# A nanobody against a MerR family regulator

A histidine sits partway along one of the target's helices, with a leucine beside it and a glutamate one turn away. This meeting of ring, hydrocarbon and charge belongs to a MerR family transcriptional regulator from Bacillota, possibly a single domain of it.

Target sequence: MRVADDKPVYNISVAADLVGVHPRTLRIYEEAGLVHPTRTPGNTRRYSQADIERLLHVRRLIEEIGVNIAGVRVILRIEERIGVSVEEWLED

Starting nanobody: DVQLVESGGGLVQPGGSLRLSCAASESVFRRSIVAWYRQGPGEQRELVAVIFSDGKPNYADSVKGRFTISRDNAKNMVYLLMSNLRPEDTAVYYCNRLRRDPWGQGTQVTVSS

Structure prediction before any mutation:
Amino acid sequence: MRVADDKPVYNISVAADLVGVHPRTLRIYEEAGLVHPTRTPGNTRRYSQADIERLLHVRRLIEEIGVNIAGVRVILRIEERIGVSVEEWLED
Amino acid sequence: DVQLVESGGGLVQPGGSLRLSCAASESVFRRSIVAWYRQGPGEQRELVAVIFSDGKPNYADSVKGRFTISRDNAKNMVYLLMSNLRPEDTAVYYCNRLRRDPWGQGTQVTVSS
Repeated sequence: MRVADDKPVYNISVAADLVGVHPRTLRIYEEAGLVHPTRTPGNTRRYSQADIERLLHVRRLIEEIGVNIAGVRVILRIEERIGVSVEEWLED
Repeated sequence: DVQLVESGGGLVQPGGSLRLSCAASESVFRRSIVAWYRQGPGEQRELVAVIFSDGKPNYADSVKGRFTISRDNAKNMVYLLMSNLRPEDTAVYYCNRLRRDPWGQGTQVTVSS
């Protein structure tokens, strides 16, 4: 992941459109600890480019692979510790 | 390693169309999530369109209804069909697989009368 891509630029509506889920789903993912958007002083969520890519990865695990939310949380923690994304293993 | 090469950019008038191509050196797109990004002068690179491995697309609001992302797994290609182009669409366009480095050189799209 590129470090410069962590600038928080997208509101929840734009992020939901890019990820292809309902905004409510993004709130569920945040509550489950799968994503950590920044908050503006007005308490509005802002998502970075890296957040969008993380959320696309989460959606794939849930919708394409069939992993439940708890399982996704475990996968994300493993990826963080070993420094490798399972996306490499999901590609041929 | 797989190499992704963008092509199809150029100079077009407002309202015109272009089809951008993203070619892979081997058949990796079958299971990949692929996205198109763009970076305008002095701007941060932004996500424009995404296509999932099953062919389902998503779009940024700024391009919805005007751009179409598609894939042809037999040819190892992902496309971005851009219609009704506006000057604001002027940018270098990049394709990439999700969560991957490095980026390609991109392809320049210029919308000007």

Each chain is numbered sequentially, without an antibody numbering scheme. All the structures and outcomes here are computed predictions, untested by experiment.

Our histidine is the target's His57, and its neighbours are Leu56 and Glu53. The nanobody's CDR3 loop lies against them, while CDR1 reaches the target's Arg60 and Glu91. We compare each candidate with the working design, initially the starting nanobody.

## CDR3 and CDR1

We begin with Ile33→Val/Arg99→Gly, and predicted affinity falls. In the working design, Ile33 of CDR1 rests against the target's Arg60, while Arg99 of CDR3 lies on target His57 and forms a salt bridge with Glu79. Glycine offers neither reach nor charge, a plausible cause, but the candidate has no reliable pose to inspect.

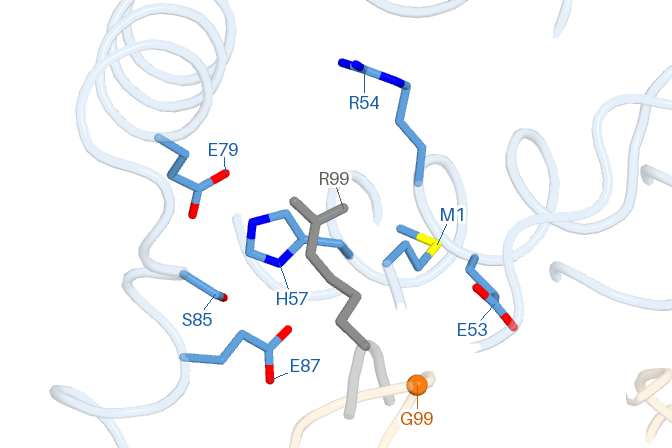
Arg99→Gly near the target's Glu53, His57 and Glu79, with the old side chain gray, the new one orange and target residues blue. These views use one predicted model apiece and draw its polar contacts as dashes; the text counts only contacts that most of the models share.

Leu98→Tyr/Arg99→His gives a predicted loss. Leu98 normally nestles against the target's Glu53, Leu56 and His57. Tyrosine may be too bulky there, and histidine is shorter than arginine and mostly uncharged. With the pose uncertain, either could be responsible.

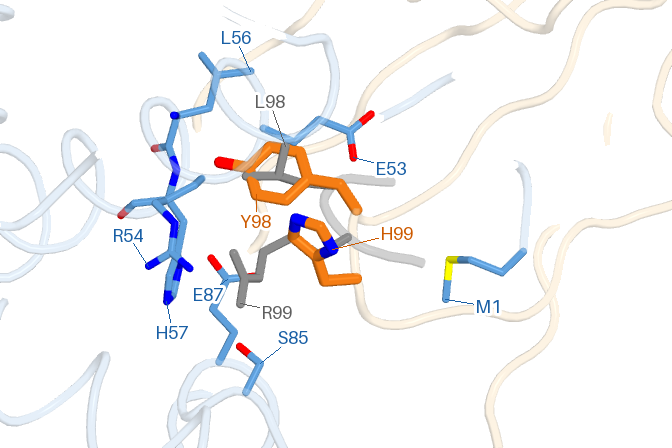
Leu98→Tyr/Arg99→His beside the target's Glu53, Leu56 and His57.

With Arg97→Leu/Arg99→Thr, predicted affinity falls. These arginines pair with the target's Glu91 and Glu79, respectively, and neither replacement can form a salt bridge. Removing two positive charges beside an acidic surface probably hurts, though no dependable pose emerges.

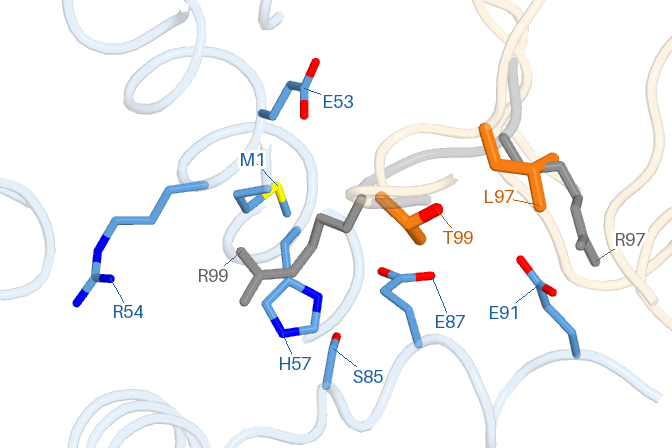
Arg97→Leu/Arg99→Thr laid onto the earlier design's pose, with the target's Glu53, His57 and Glu91.

Ser32→His, in CDR1, brings a predicted loss. The small serine sits against the target's Glu91 and hydrogen-bonds to it. A ring may not fit that space, although the candidate's placement is too uncertain to say.

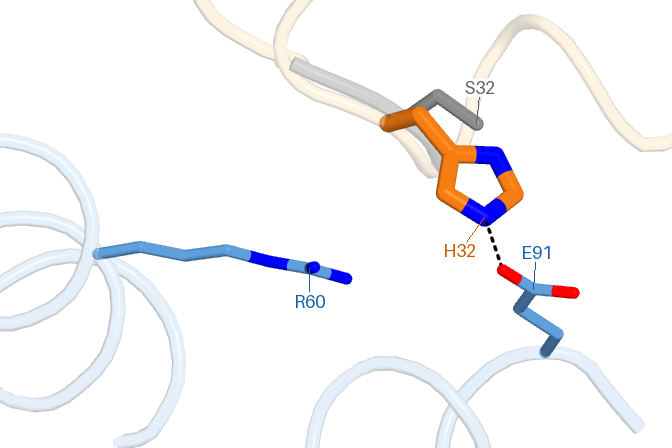
Ser32→His near the target's Arg60 and Glu91.

## CDR2 and the surface around the target's His57

For Asp54→Asn/Leu98→Ile, predicted affinity rises sharply. Position 54, in CDR2, has no lasting target contact before or after. Ile98 keeps the target's Glu53 and Leu56, though His57 drops out in this model. Elsewhere, the binder's Leu47 picks up target Ile52, and its Ala60 picks up target Leu18. Isoleucine branches closer to the backbone than leucine and may seat the loop differently, but this pair cannot assign credit. Both mutations enter the working design.

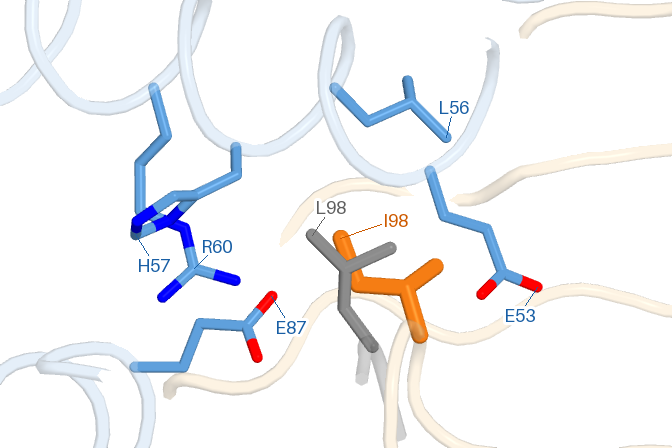
Leu98→Ile against the target's Glu53, Leu56 and His57.

Pro57→Ala yields a predicted gain, and we keep it. Neither residue at this CDR2 position steadily touches the target. The binder's Arg31 gains contact with target Leu90, while its Gln44 loses a hydrogen bond to the backbone of target Ala4. Removing proline's constraint may let the loop relax; the contacts offer no clear explanation.

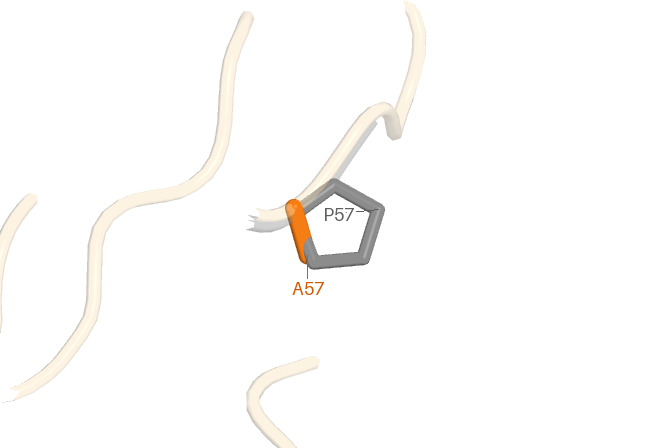
Pro57→Ala, with no target residue close enough to draw.

Next comes Tyr59→Phe/Arg99→His, and predicted affinity falls steeply. Either ring at CDR2 position 59 only grazes the target's Asp17 and Leu18. Arg99, however, now forms salt bridges with target Glu79 and Glu87, hydrogen-bonds to Ser85 and lies along Glu53 and His57. Histidine retains only Glu53, which makes it the likelier culprit.

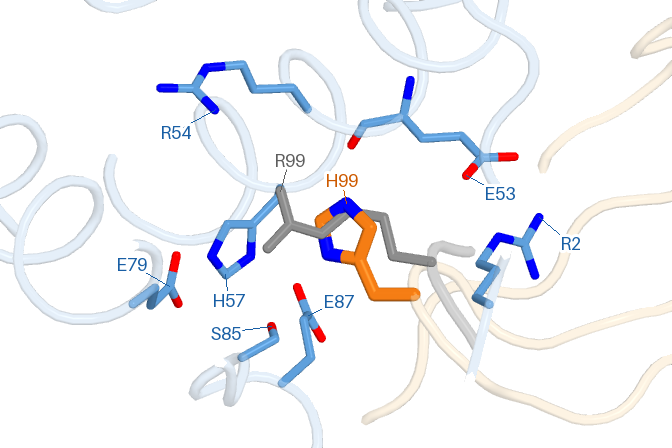
Arg99→His among the target's Glu53, His57, Glu79 and Glu87.

Ile33→Val on its own leaves predicted affinity about level. Valine, one carbon smaller, keeps the target's Arg60 but gives up Leu56, which Ile33 also reaches in the working design. New contacts from the binder's Phe52 to target Arg60 and Glu64 may compensate. Ile33 stays, and this tolerance points toward glycine as the trouble in our first candidate.

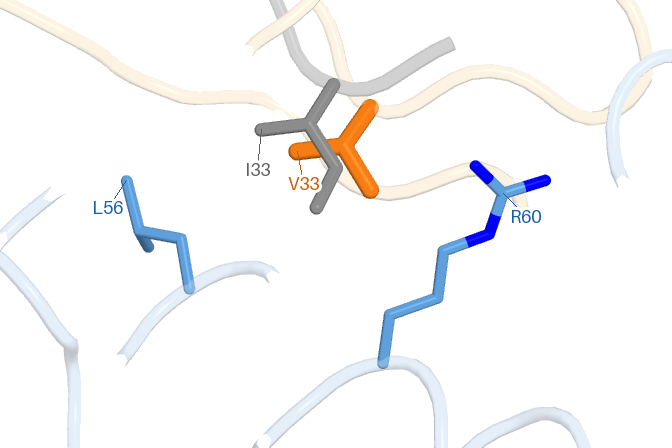
Ile33→Val beside the target's Leu56 and Arg60.

Asn58→Gly/Ile98→Leu produces a large predicted loss. Asn58, in CDR2, rests on the target's Leu18 and hydrogen-bonds to its backbone, whereas glycine hardly makes contact. In the working design, Ile98 now touches target Glu53, Leu56 and His57, and leucine misses the histidine. Two contact points weaken together, so we cannot divide the blame.

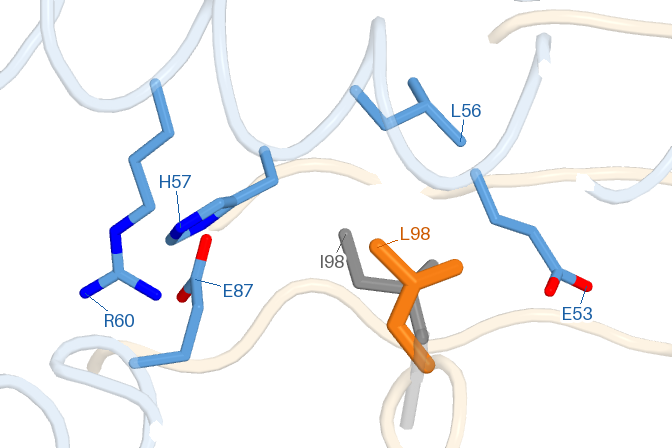
Ile98→Leu near the target's Glu53, Leu56 and His57.

With Ile98→Leu alone, predicted affinity falls sharply. Of those three target residues, leucine holds only Leu56, and the binder's Asn58 loses its hydrogen bond to target Leu18. The two side chains are isomers, so shape appears to matter more than greasiness. This reversal also suggests that isoleucine supplies much of the earlier predicted gain from Asp54→Asn/Leu98→Ile.

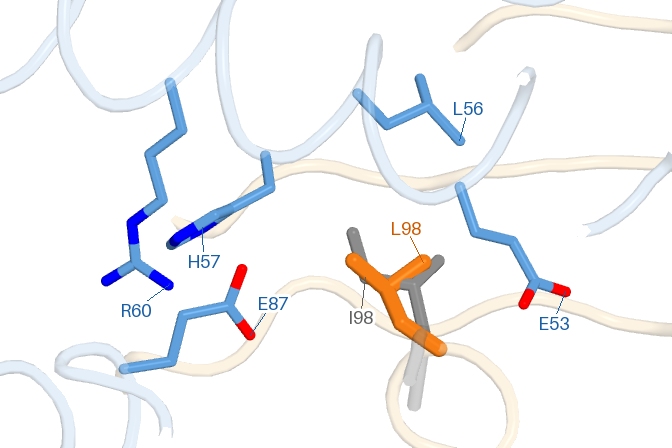
The single mutation Ile98→Leu, with the target's Glu53, Leu56 and His57.

Val28→Gly/Arg99→Tyr registers a predicted loss. In CDR1, Val28 has no stable contact, while glycine's backbone hydrogen-bonds to the target's Asp92. Tyrosine spreads across target Met1, Glu53, His57, Ser85 and Glu87, but forfeits arginine's salt bridges. Broad contact may be a poor substitute for charge here, although the glycine could also carry a cost.

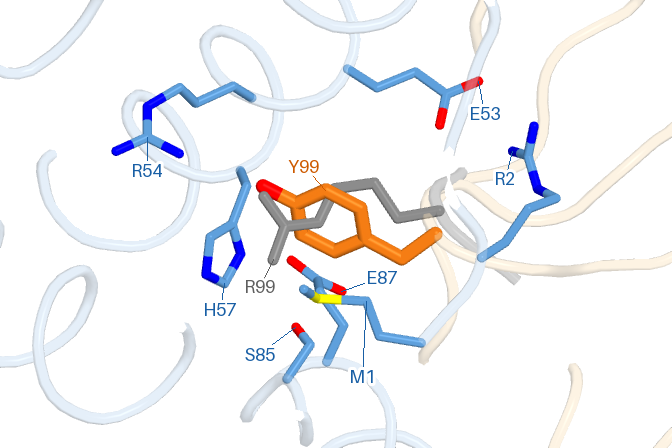
Arg99→Tyr among the target's Met1, Glu53, His57, Ser85 and Glu87.

Ile98→Arg comes with a large predicted loss. Arginine still touches the target's Glu53, Leu56 and His57, and even adds a salt bridge to Glu87. Meanwhile, the binder's Arg31, Ser32 and Ile33 lose their packing against target Leu90, Glu91 and Leu56, respectively. Accommodating the long, charged side chain seems to unsettle CDR1.

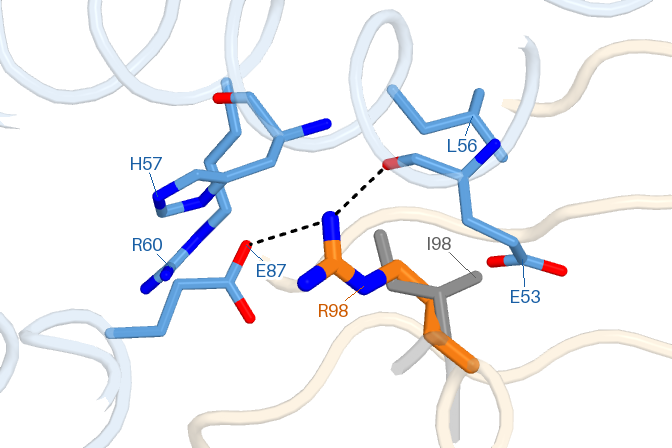
Ile98→Arg with the target's Glu53, Leu56, His57 and Glu87.

For Lys56→Arg/Ile98→Phe, predicted affinity falls a long way. Lys56, in CDR2, sits near the like charge of the target's Arg59, and arginine preserves that mismatch. Phenylalanine puts a broad ring where isoleucine fits against the helix. Crowding would agree with the earlier tyrosine result, but both are paired mutations without a trustworthy pose.

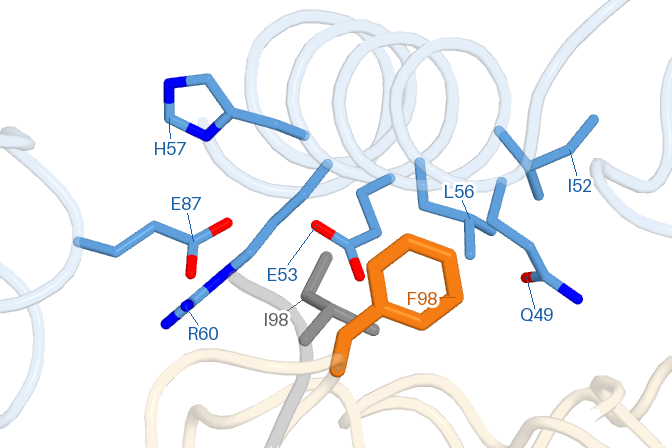
Ile98→Phe near the target's Glu53, Leu56, His57 and Arg60.

## The target's Arg60, Leu18 and chain ends

Ser53→Phe, in CDR2, gives a predicted loss. Serine hydrogen-bonds to the target's Glu64; phenylalanine instead leans on Arg60 and Glu64. The binder's Arg97 also loses its salt bridge to target Glu91. The ring's added surface apparently fails to repay these polar contacts.

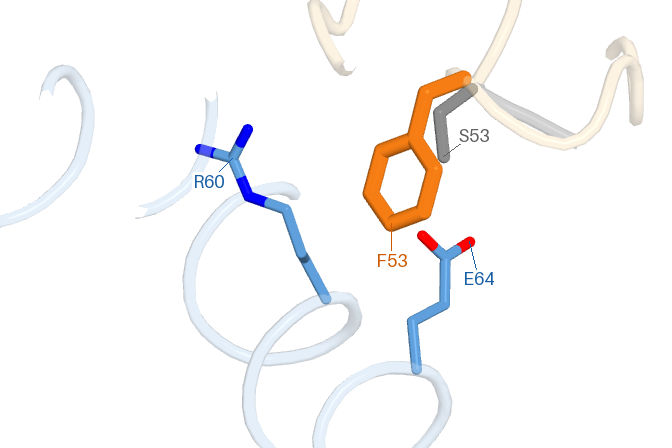
Ser53→Phe beside the target's Arg60 and Glu64.

With Asn58→Gly/Asp101→Ser, the predicted loss is large. Glycine again surrenders the hydrogen bond and packing at the target's Leu18. In CDR3, Asp101 forms a salt bridge with target Arg2, while serine finds no steady partner. Two anchors on separate loops disappear, and either may matter.

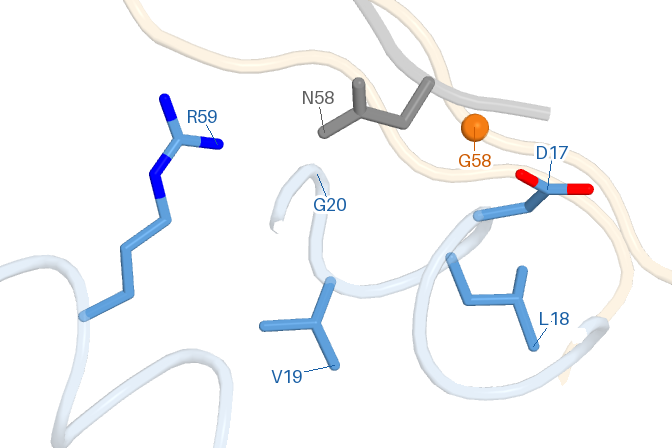
Asn58→Gly near the target's Asp17, Leu18 and Val19.

When we make Arg31→Tyr/Arg99→Thr, predicted affinity falls. Tyrosine keeps this CDR1 position's backbone hydrogen bond to the target's Arg60 and its contact with Glu91, but loses Leu90. Threonine merely brushes target Met1, Ser85 and Glu87. The vanished salt bridges of Arg99 are a likely cause, though its mutation again has a companion.

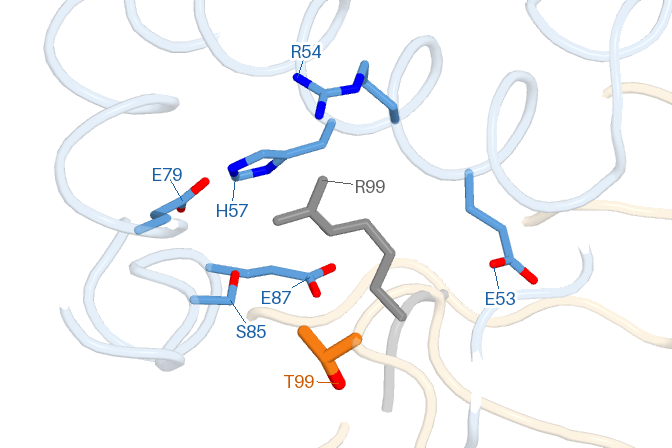
Arg99→Thr with the target's Glu53, His57, Glu79 and Glu87.

Ser53→Pro/Arg100→Met brings a predicted gain. Proline trades the hydrogen bond to the target's Glu64 for packing on Arg60. In CDR3, Met100 gives up arginine's salt bridge to target Glu91, but its backbone hydrogen-bonds to target Arg2, as the backbones of the binder's Arg97 and Arg99 now do. Proline may steady CDR2, and removing a positive charge may ease CDR3 toward that arginine. We carry both mutations forward without knowing their separate shares.

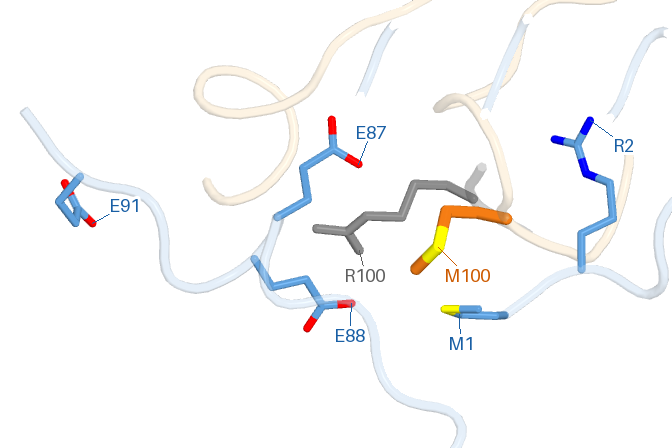
Arg100→Met near the target's Met1, Arg2, Glu88 and Glu91.

## The whole interface

This working design is the best overall, carrying Ser53→Pro/Asp54→Asn/Pro57→Ala/Leu98→Ile/Arg100→Met. Its predicted affinity is far above the starting nanobody's, and its interface is modelled with confidence.

Final nanobody: DVQLVESGGGLVQPGGSLRLSCAASESVFRRSIVAWYRQGPGEQRELVAVIFPNGKANYADSVKGRFTISRDNAKNMVYLLMSNLRPEDTAVYYCNRIRMDPWGQGTQVTVSS

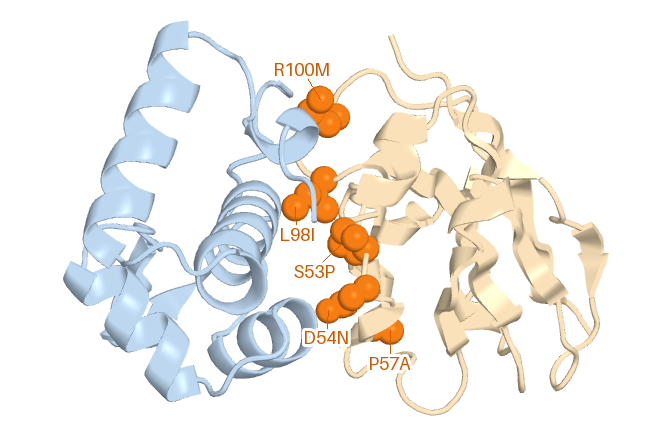
The final complex, with the target pale blue, the binder pale orange and side chains that differ from the start as orange spheres.

So what does this target want? The predictions favor isoleucine at binder position 98, fitted against the target's Glu53, Leu56 and His57. Next door they favor Arg99, long and positive enough to reach target Glu79. Every candidate replacing it shows a predicted loss, though always alongside another mutation.

Around this centre, the binder's Ile33, Val50 and Phe52 give target Leu56 hydrophobic cover, with valine tolerated at 33. The models favor a small residue at 32, alanine over proline at 57, and Pro53 together with Met100. With less certainty, they support keeping Asn58 at target Leu18, Asp101 at target Arg2, and Arg97 near the target's acidic tail. The framework's Tyr37 and Leu47 also contact the target, but no candidate tests them.

The predictions argue against leucine, arginine and probably aromatic rings at 98, histidine at 32, phenylalanine at 53, and shortening or neutralizing Arg99. Above all, they favor side chains that fit without disturbing the neighbouring loops, even over ones that add a salt bridge.